Reading side-chain edits in a minibinder against a PadR family regulator

A tryptophan carried on a loop is the most distinctive residue of this site on a PadR family transcriptional regulator from the DPANN group. The site also takes in strand residues and helices rich in tyrosine and arginine. The binder is a helical miniprotein of 81 residues. Nothing here comes from an experiment: all structures and binding effects are computed.

Target sequence: MENKKQNSRSRGRPEYSIIRERITDILYFNGPTHGYNIYKIYRELFGKVTARVIYYHLKKGLSKGIFKIAKIEKQKGEFSWGTEAEHIYYELTERATPAADPKIRNYIENIKQKKLESKEK

Starting binder sequence: MSEAEKYARVAELLRQLKEAIKNGDKQAFKKAIDEAMELAFELKDPELLNELMLSLQQAPQDPGDKQLKREAAEADEEAQQ

Predicted starting complex, target first:
């Protein structure tokens, strides 16, 4: 209804990022997940973004205390740089303020429904 | 481009990423990772996407951290219609 945000609290510091807000919502509706999944969901919903920008905002959210590392899973395999990789799972902290965008909610609920149907096969 | 051609291209890009990291070549790294991520997304290959996301941890230090920050700011502007 109203554009309350754009006037009163903005003090000229450009800390707001719509991309990081969307990442926050992805984590909010999905629960903890890794950077690849965040990137995939973001691209499906909002179009092209580079992985470098997604990774930048993941690091920024960690630094600001909005995100935290939920777990790290080590994976062994044959990679171009070695035989070990780490899946870092991110999750929100209590400092996060999700926008709760219904587009993101609906998409993630759809993913969860399809995942449930795959398990029943 | 066929799926096999995409995988062949990705294999070459992974080689280029390794060399860019060794040489500290930020522009070579940027070009290779951006193309590789696009191909991996088209291939719908989650293991490849994860491998490429992990290579970002090994990226050459950007003495102008400002370039990535500027790219992120530009991406924010594009995201706001």
């Amino acid at each position: 209804m109203e554009n309350k945000k754009q006037n009163s609290r903005s003090r000229g510091r450009p800390e707001y990022s719509i991309i990081r807000e969307r990442i926050t919502d992805i984590l909010y509706f999905n629960g903890p997940t890794h950077g690849y999944n965040i990137y995939k969901i973001y691209r499906e919903l909002f179009g092209k973004v580079t992985a470098r920008v997604i990774y930048y905002h993941l690091k920024k959210g960690l630094s600001k205390g909005i995100f935290k590392i939920a777990k790290i899973e080590k994976q062994k395999g044959e990679f171009s740089w070695g035989t070990e990789a780490e899946h870092i799972y991110y999750e929100l902290t209590e400092r996060a303020t999700p926008a709760a965008d219904p587009k993101i909610r609906n998409y993630i609920e759809n993913i969860k429904q399809k995942k449930l149907e795959s398990k029943e096969k | 481009m066929s799926e096999a051609e995409k995988y062949a291209r990705v294999a070459e890009l992974l080689r280029q990423l390794k060399e860019a990291i060794k040489n500290g070549d930020k522009q070579a790294f940027k070009k290779a990772i951006d193309e590789a991520m696009e191909l991996a997304f088209e291939l719908k290959d989650p293991e490849l996407l994860n491998e490429l996301m992990l290579s970002l941890q090994q990226a050459p230090q950007d003495p102008g951290d400002k370039q990535l920050k500027r790219e992120a700011a530009e991406a924010d502007e594009e995201a706001q219609q």

At the start, the binder's helix 2 offers acidic side chains to target R43 and R52, helix 3 lies against target Y36, Y55 and the loop tryptophan W81, and helix 4 reaches target Y56 and the stretch from S17 to I19. Every edit is made in the binder, and each mutant is compared with the baseline, the best design up to that point.

D76Q, in helix 4, is computed to be unfavorable. The aspartate hydrogen bonds to target S17 and to the backbone of I18 and I19. Glutamine keeps the S17 bond but trades the others for one to the backbone of target Y16. A short carboxylate probably suits the backbone NH groups near the start of a target helix better.

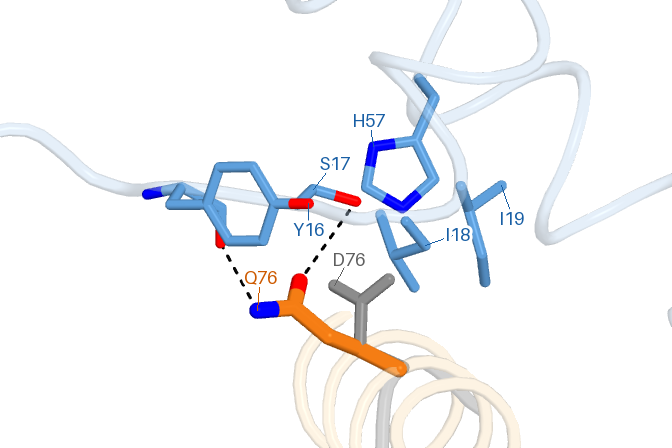
D76Q beside target Y16, S17, I18 and I19, with the old side chain in gray, the new one in orange and target residues in blue. Each close-up shows one of several predicted models, with close polar atoms joined by dashes; the discussion ignores those that don't recur across predictions.

M53V, in helix 3, leaves predicted binding about the same. Methionine rests against target G35 and Y36, whereas valine meets Y36 and Y55, and binder Q57 loses its contact with that Y55. One nonpolar contact seems to substitute for another, and M53 stays.

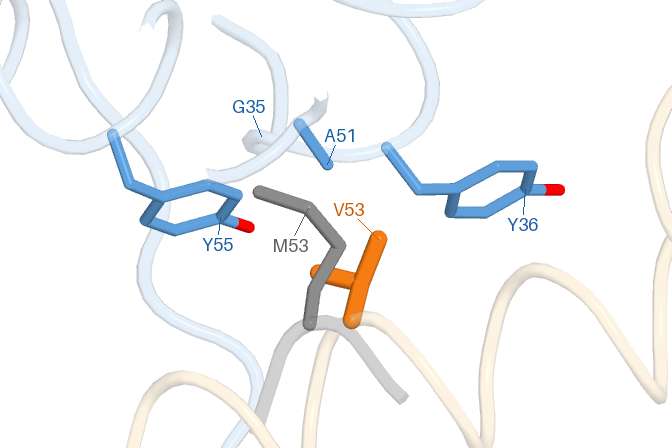
M53V with target G35, Y36, A51 and Y55.

With L54S, also in helix 3, predicted binding is stronger. Leucine lies against target W81 and A85. Serine gives up W81, keeps A85 and hydrogen bonds to the backbone of target E86, while binder L48 gains contact with target F79. A small hydroxyl plausibly suits the exposed backbone of a strand better than a hydrocarbon does. L54S joins the baseline.

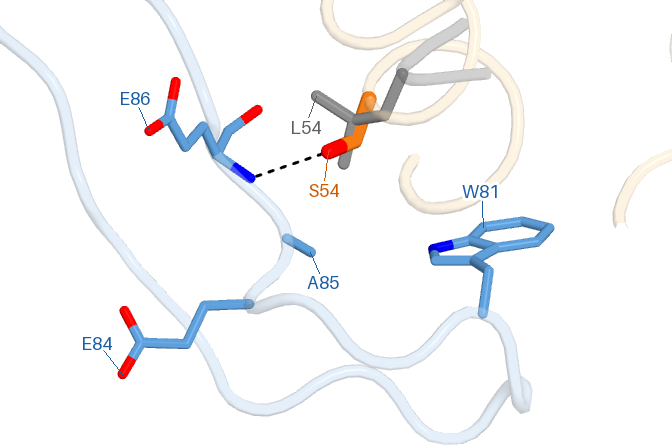
L54S with target W81, A85 and E86.

L14V/M53Y, in helices 1 and 3, is computed to be neutral. Valine retains leucine's contacts with target F79 and W81, and tyrosine adds target A51 and Y55 to those of methionine. However, binder S54 loses its hold on target A85 and E86, so gains and losses may cancel. Neither edit is kept.

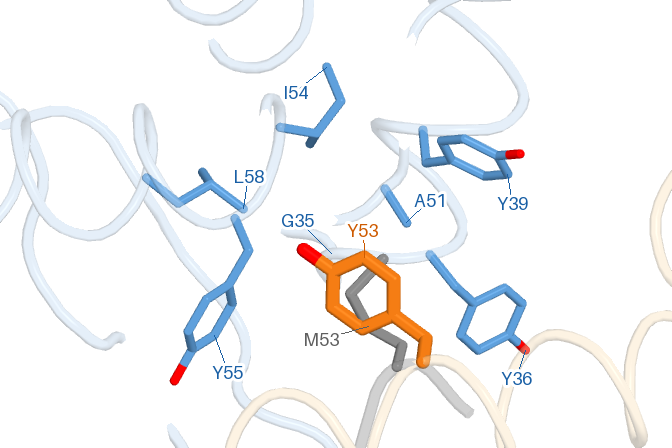
M53Y among target G35, Y36, A51 and Y55.

L49Y, in helix 3, makes little difference to predicted binding. The ring keeps leucine's contacts with target Y36 and Y39 and adds G35, but binder M53 parts from G35 and binder M37 from Y39. The larger residue appears only to redistribute contacts, and the baseline stands.

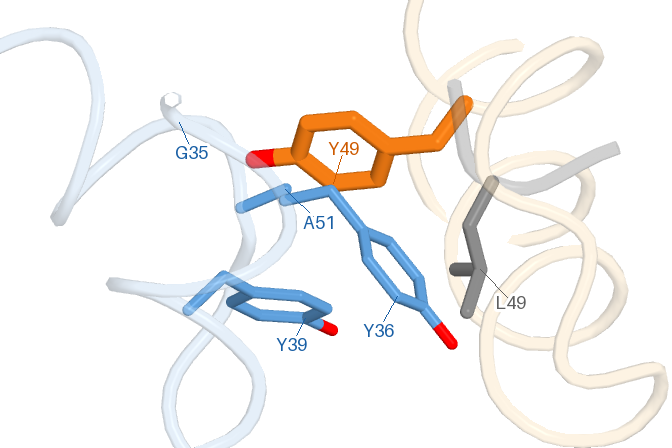
L49Y next to target G35, Y36 and Y39.

For F41R/M53S, in helices 2 and 3, predicted binding is much weaker. Phenylalanine lies across target Y39, K40 and R43, and methionine covers target G35 and Y36. In the mutant the binder sits differently, with arginine against target I72 and serine just grazing target L62 and I69. A positive charge facing a basic patch and the loss of nonpolar surface could both contribute.

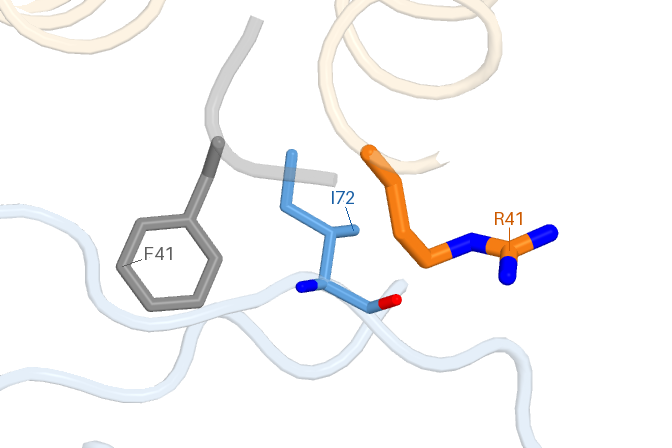
F41R near target I72, with the old binder superimposed on the new pose.

L14R, in helix 1, has no clear effect on predicted binding and is set aside. Leucine's contacts with target F79 and W81 give way to a backbone hydrogen bond with target S80, and binder L48 leaves F79. This target loop seems able to accept either polar or nonpolar partners here.

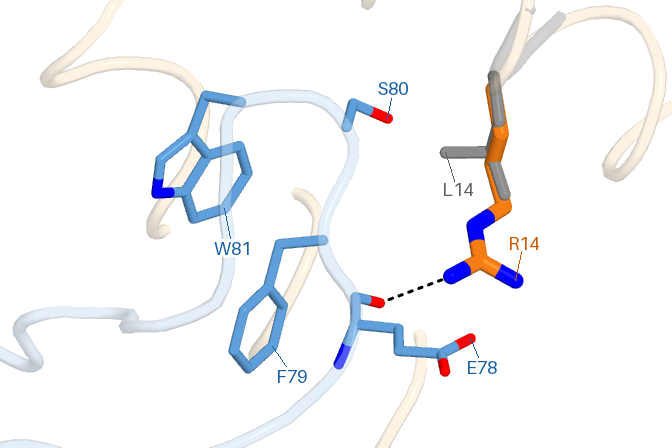
L14R along target E78, F79, S80 and W81.

The helix 3 pair L48V/L52F is computed to be unfavorable. Binder L48 touches target F79 and binder L52 brushes target W81, but neither replacement keeps a lasting contact with the target. The bond from binder S54 to target E86 also disappears. Valine may be too short, or phenylalanine may disturb how the helix sits; the pair cannot tell us which.

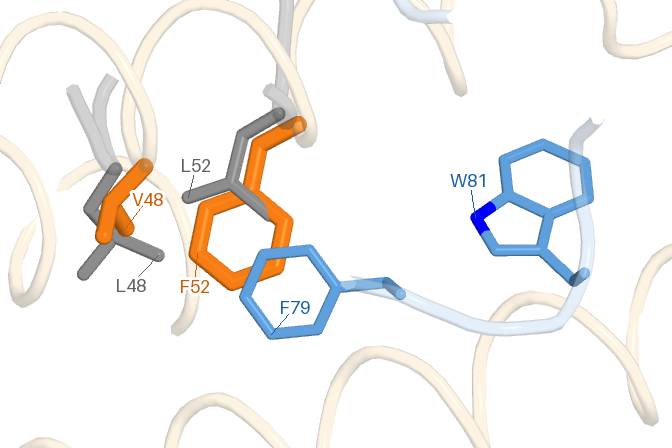
L48V/L52F with target F79 and W81.

Predicted binding is stronger with L14W/M37F, in helices 1 and 2. Tryptophan stays against target F79 and adds a hydrogen bond to its backbone, while binder K18 takes up contact with target W81. Phenylalanine meets target Y39 and A51, as methionine does. Rings plausibly suit these aromatic neighbors, although neither edit can be credited alone. Both enter the baseline.

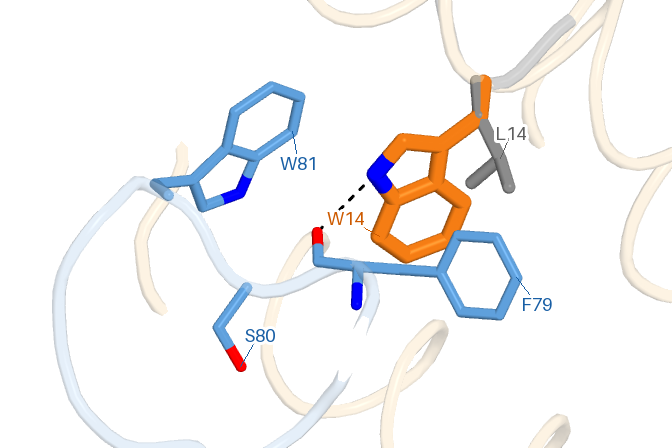
L14W beside target F79, S80 and W81.

K30T/E51L, in helices 2 and 3, is computed to be about level with the baseline and is not retained. Threonine still touches target R52 without bringing a positive charge close to it. Leucine forfeits glutamate's hydrogen bonds to the backbone of target E78, F79 and S80 and lies on target W81 instead, while binder W14 loses F79. Relief of repulsion and new nonpolar contacts may offset the lost bonds.

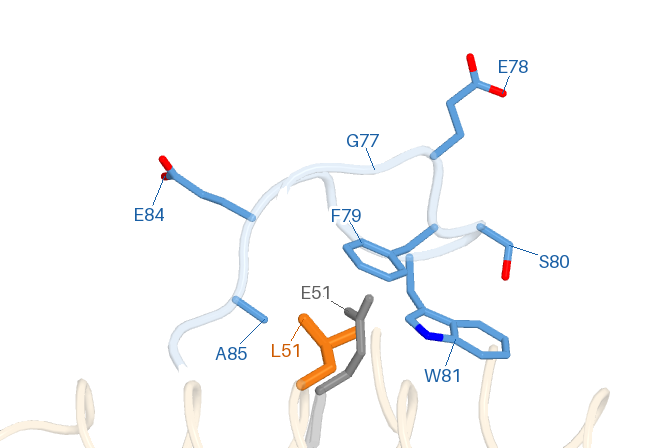
E51L with the target loop from G77 to W81.

W14F/I21M, both in helix 1, leaves predicted binding essentially unchanged. Phenylalanine keeps the contact with target F79 but lacks the backbone hydrogen bond, and neither residue at binder position 21 engages the target consistently. That bond therefore seems to add little, though the baseline keeps W14 and I21.

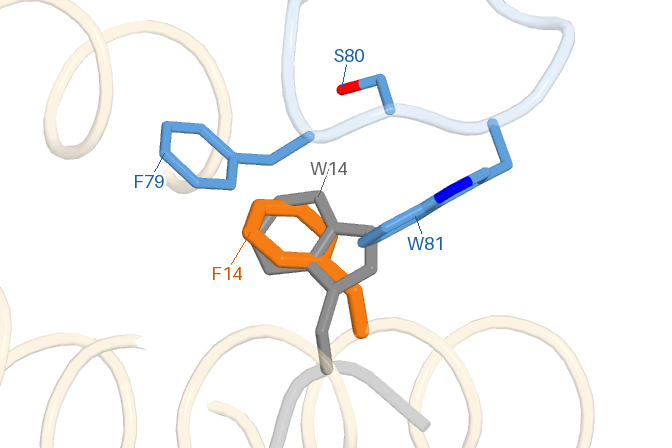
W14F with target F79, S80 and W81.

K69R, in helix 4, is computed to be neutral. Lysine only skims target Y56, and arginine lies more fully against it. A guanidinium group can stack on an aromatic ring, but the closer contact brings no evident benefit here, and K69 remains.

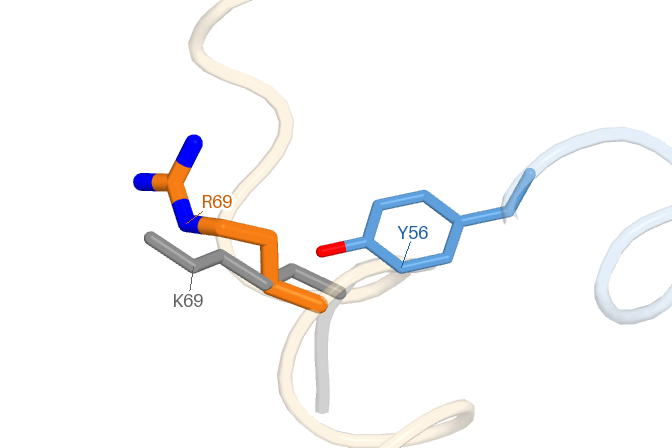
K69R next to target Y56.

F41K, in helix 2, is computed to be strongly unfavorable. The phenyl ring spans target K40, R43 and E44, whereas lysine touches only R43 and sets its own positive charge beside it. Contacts with target Y39, F79 and W81 are lost elsewhere. This single edit isolates position 41, and suggests that the ring's job is to cover the nonpolar stems of those long charged side chains.

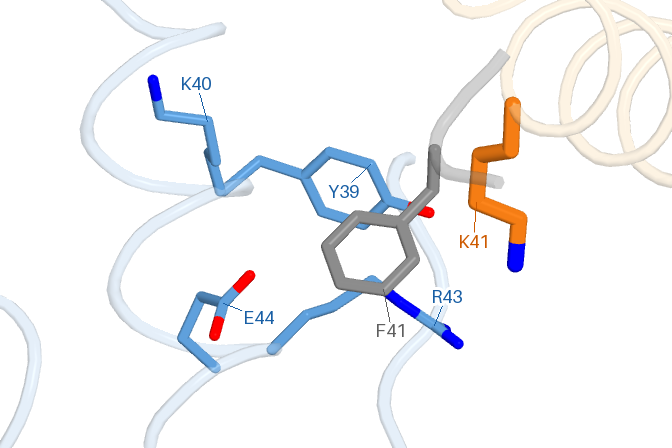
F41K facing target Y39, K40, R43 and E44.

With L49G, in helix 3, predicted binding is stronger. Leucine contacts target Y36 and Y39, while glycine hardly reaches Y36. Binder F37 now meets Y36, and binder N50 switches its hydrogen bond from target H87 to H34. Glycine usually costs helix stability, and the contacts do not fully explain the gain, but removing bulk may let the neighbors settle more closely. L49G is carried forward.

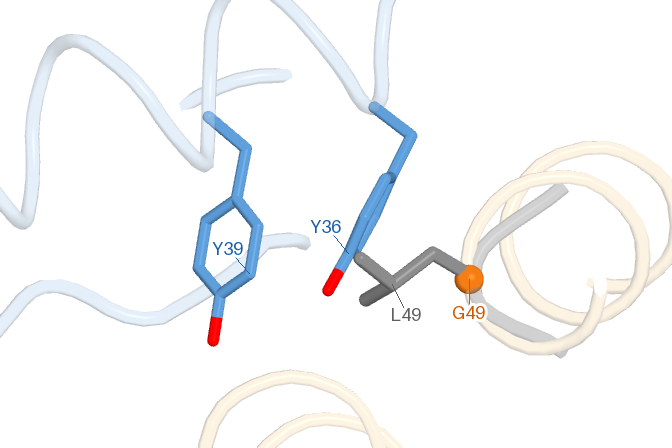
L49G beside target Y36 and Y39.

L56V/E71W, in helices 3 and 4, makes predicted binding far weaker. Leucine sits against target R52 and Y55, whereas valine keeps only a faint contact with Y55. Tryptophan touches R52 but cannot replace glutamate's salt bridge to it. Hydrogen bonds to target K59, S80 and E86 vanish too. Each edit takes something from the same arginine, so either or both may be responsible.

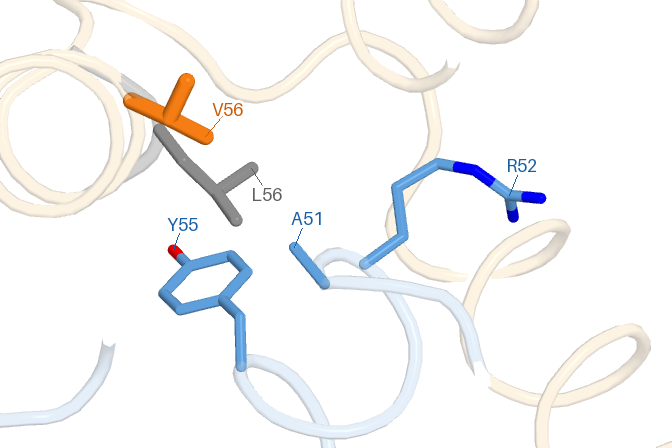
L56V with target A51, R52 and Y55.

F41E/G49Y, in helices 2 and 3, is computed to be highly unfavorable. Glutamate forms a salt bridge with target R43 but gives up the ring's contacts with K40 and E44. Tyrosine fills the space by target Y36 and Y39, and binder helix 1 loses contacts with the target's W81 loop. Matching a charge apparently cannot make up for the missing ring, the added bulk, or both.

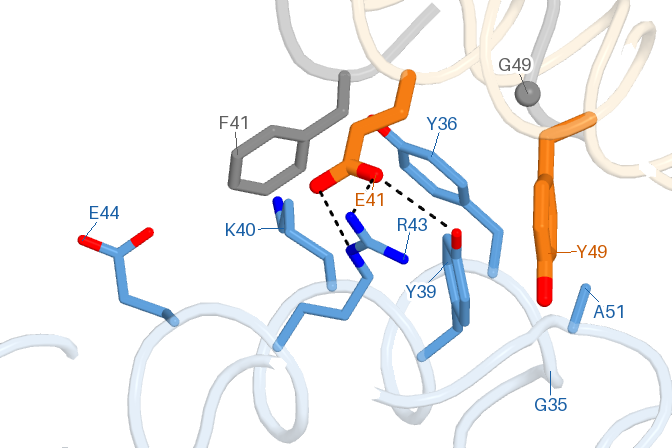
F41E/G49Y among target Y36, Y39, K40, R43 and E44.

At the same positions, F41M/G49L gives weaker predicted binding. Methionine lies along target Y39, K40 and R43. Leucine returns to target Y36, binder F37 loses that tyrosine, and binder N50 switches back to target H87. Undoing L49G could account for the decline, so the effect of methionine itself is uncertain.

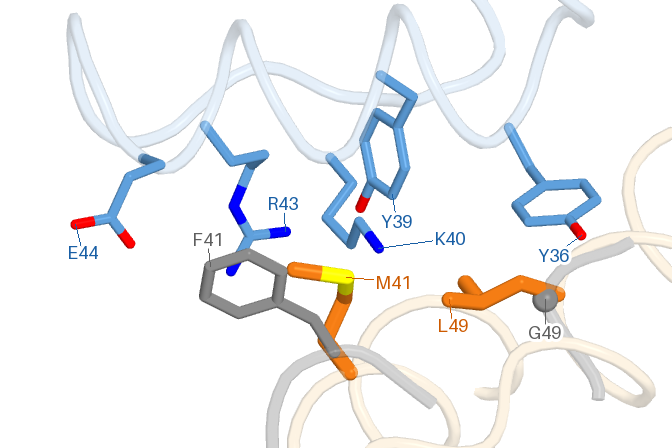
F41M/G49L with target Y36, Y39, K40, R43 and E44.

K69Y, in helix 4, produces no appreciable change in predicted binding and is not adopted. Lysine rests on target Y56 in this baseline, while tyrosine makes only glancing contact with target R11, G12 and Y56. Together with K69R, this suggests that position 69 contributes little.

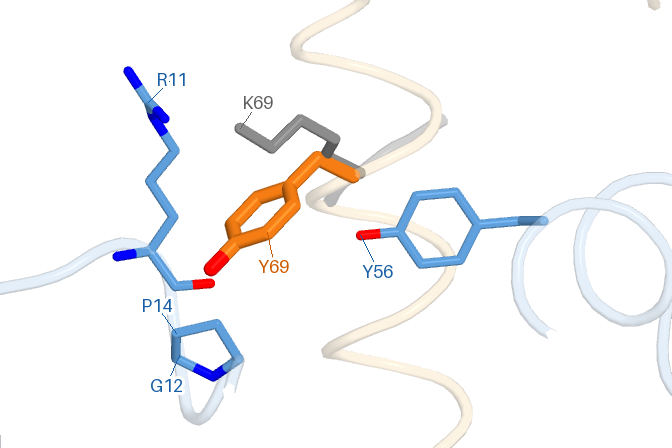
K69Y near target R11, G12, P14 and Y56.

The best design overall is L14W/M37F/L49G/L54S. Its predicted binding is much stronger than that of the start, and its interface is modelled with confidence.

Final binder sequence: MSEAEKYARVAELWRQLKEAIKNGDKQAFKKAIDEAFELAFELKDPELGNELMSSLQQAPQDPGDKQLKREAAEADEEAQQ

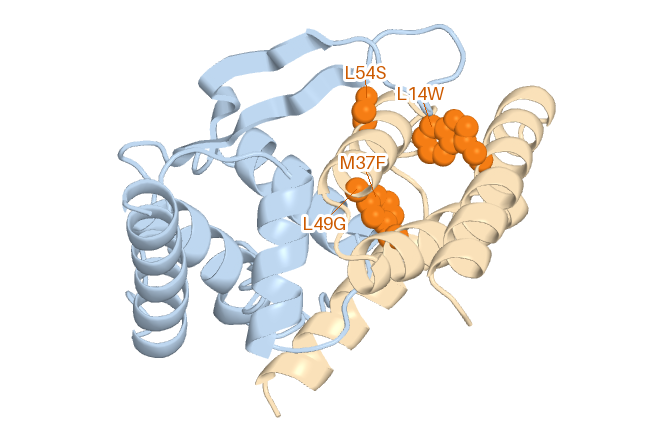
The whole final complex, with the target in pale blue, the binder in pale orange and side chains that differ from the start as orange spheres.

The predictions favor a binder with phenylalanine at position 41, lying across target K40, R43 and E44, and aspartate at 76, bonding to the target backbone at I18 and I19. They favor keeping binder L56 and E71 together, giving target R52 both a nonpolar neighbor and a salt bridge. In helix 3, two small residues do better than leucine: serine at 54 beside the target strand, and glycine at 49 beside target Y36. Aromatic residues at binder positions 14 and 37 are favored as a pair, facing target F79 and Y39, although 14 tolerates quite different side chains.

Binder position 69 is permissive, and 53 accepts valine or, in combination, tyrosine. The predictions argue against a charge at 41, where lysine alone is costly and every mutant with a charged residue fares far worse. They also disfavor glutamine at 76, the L48V/L52F pair, and adding bulk merely to touch more of the target.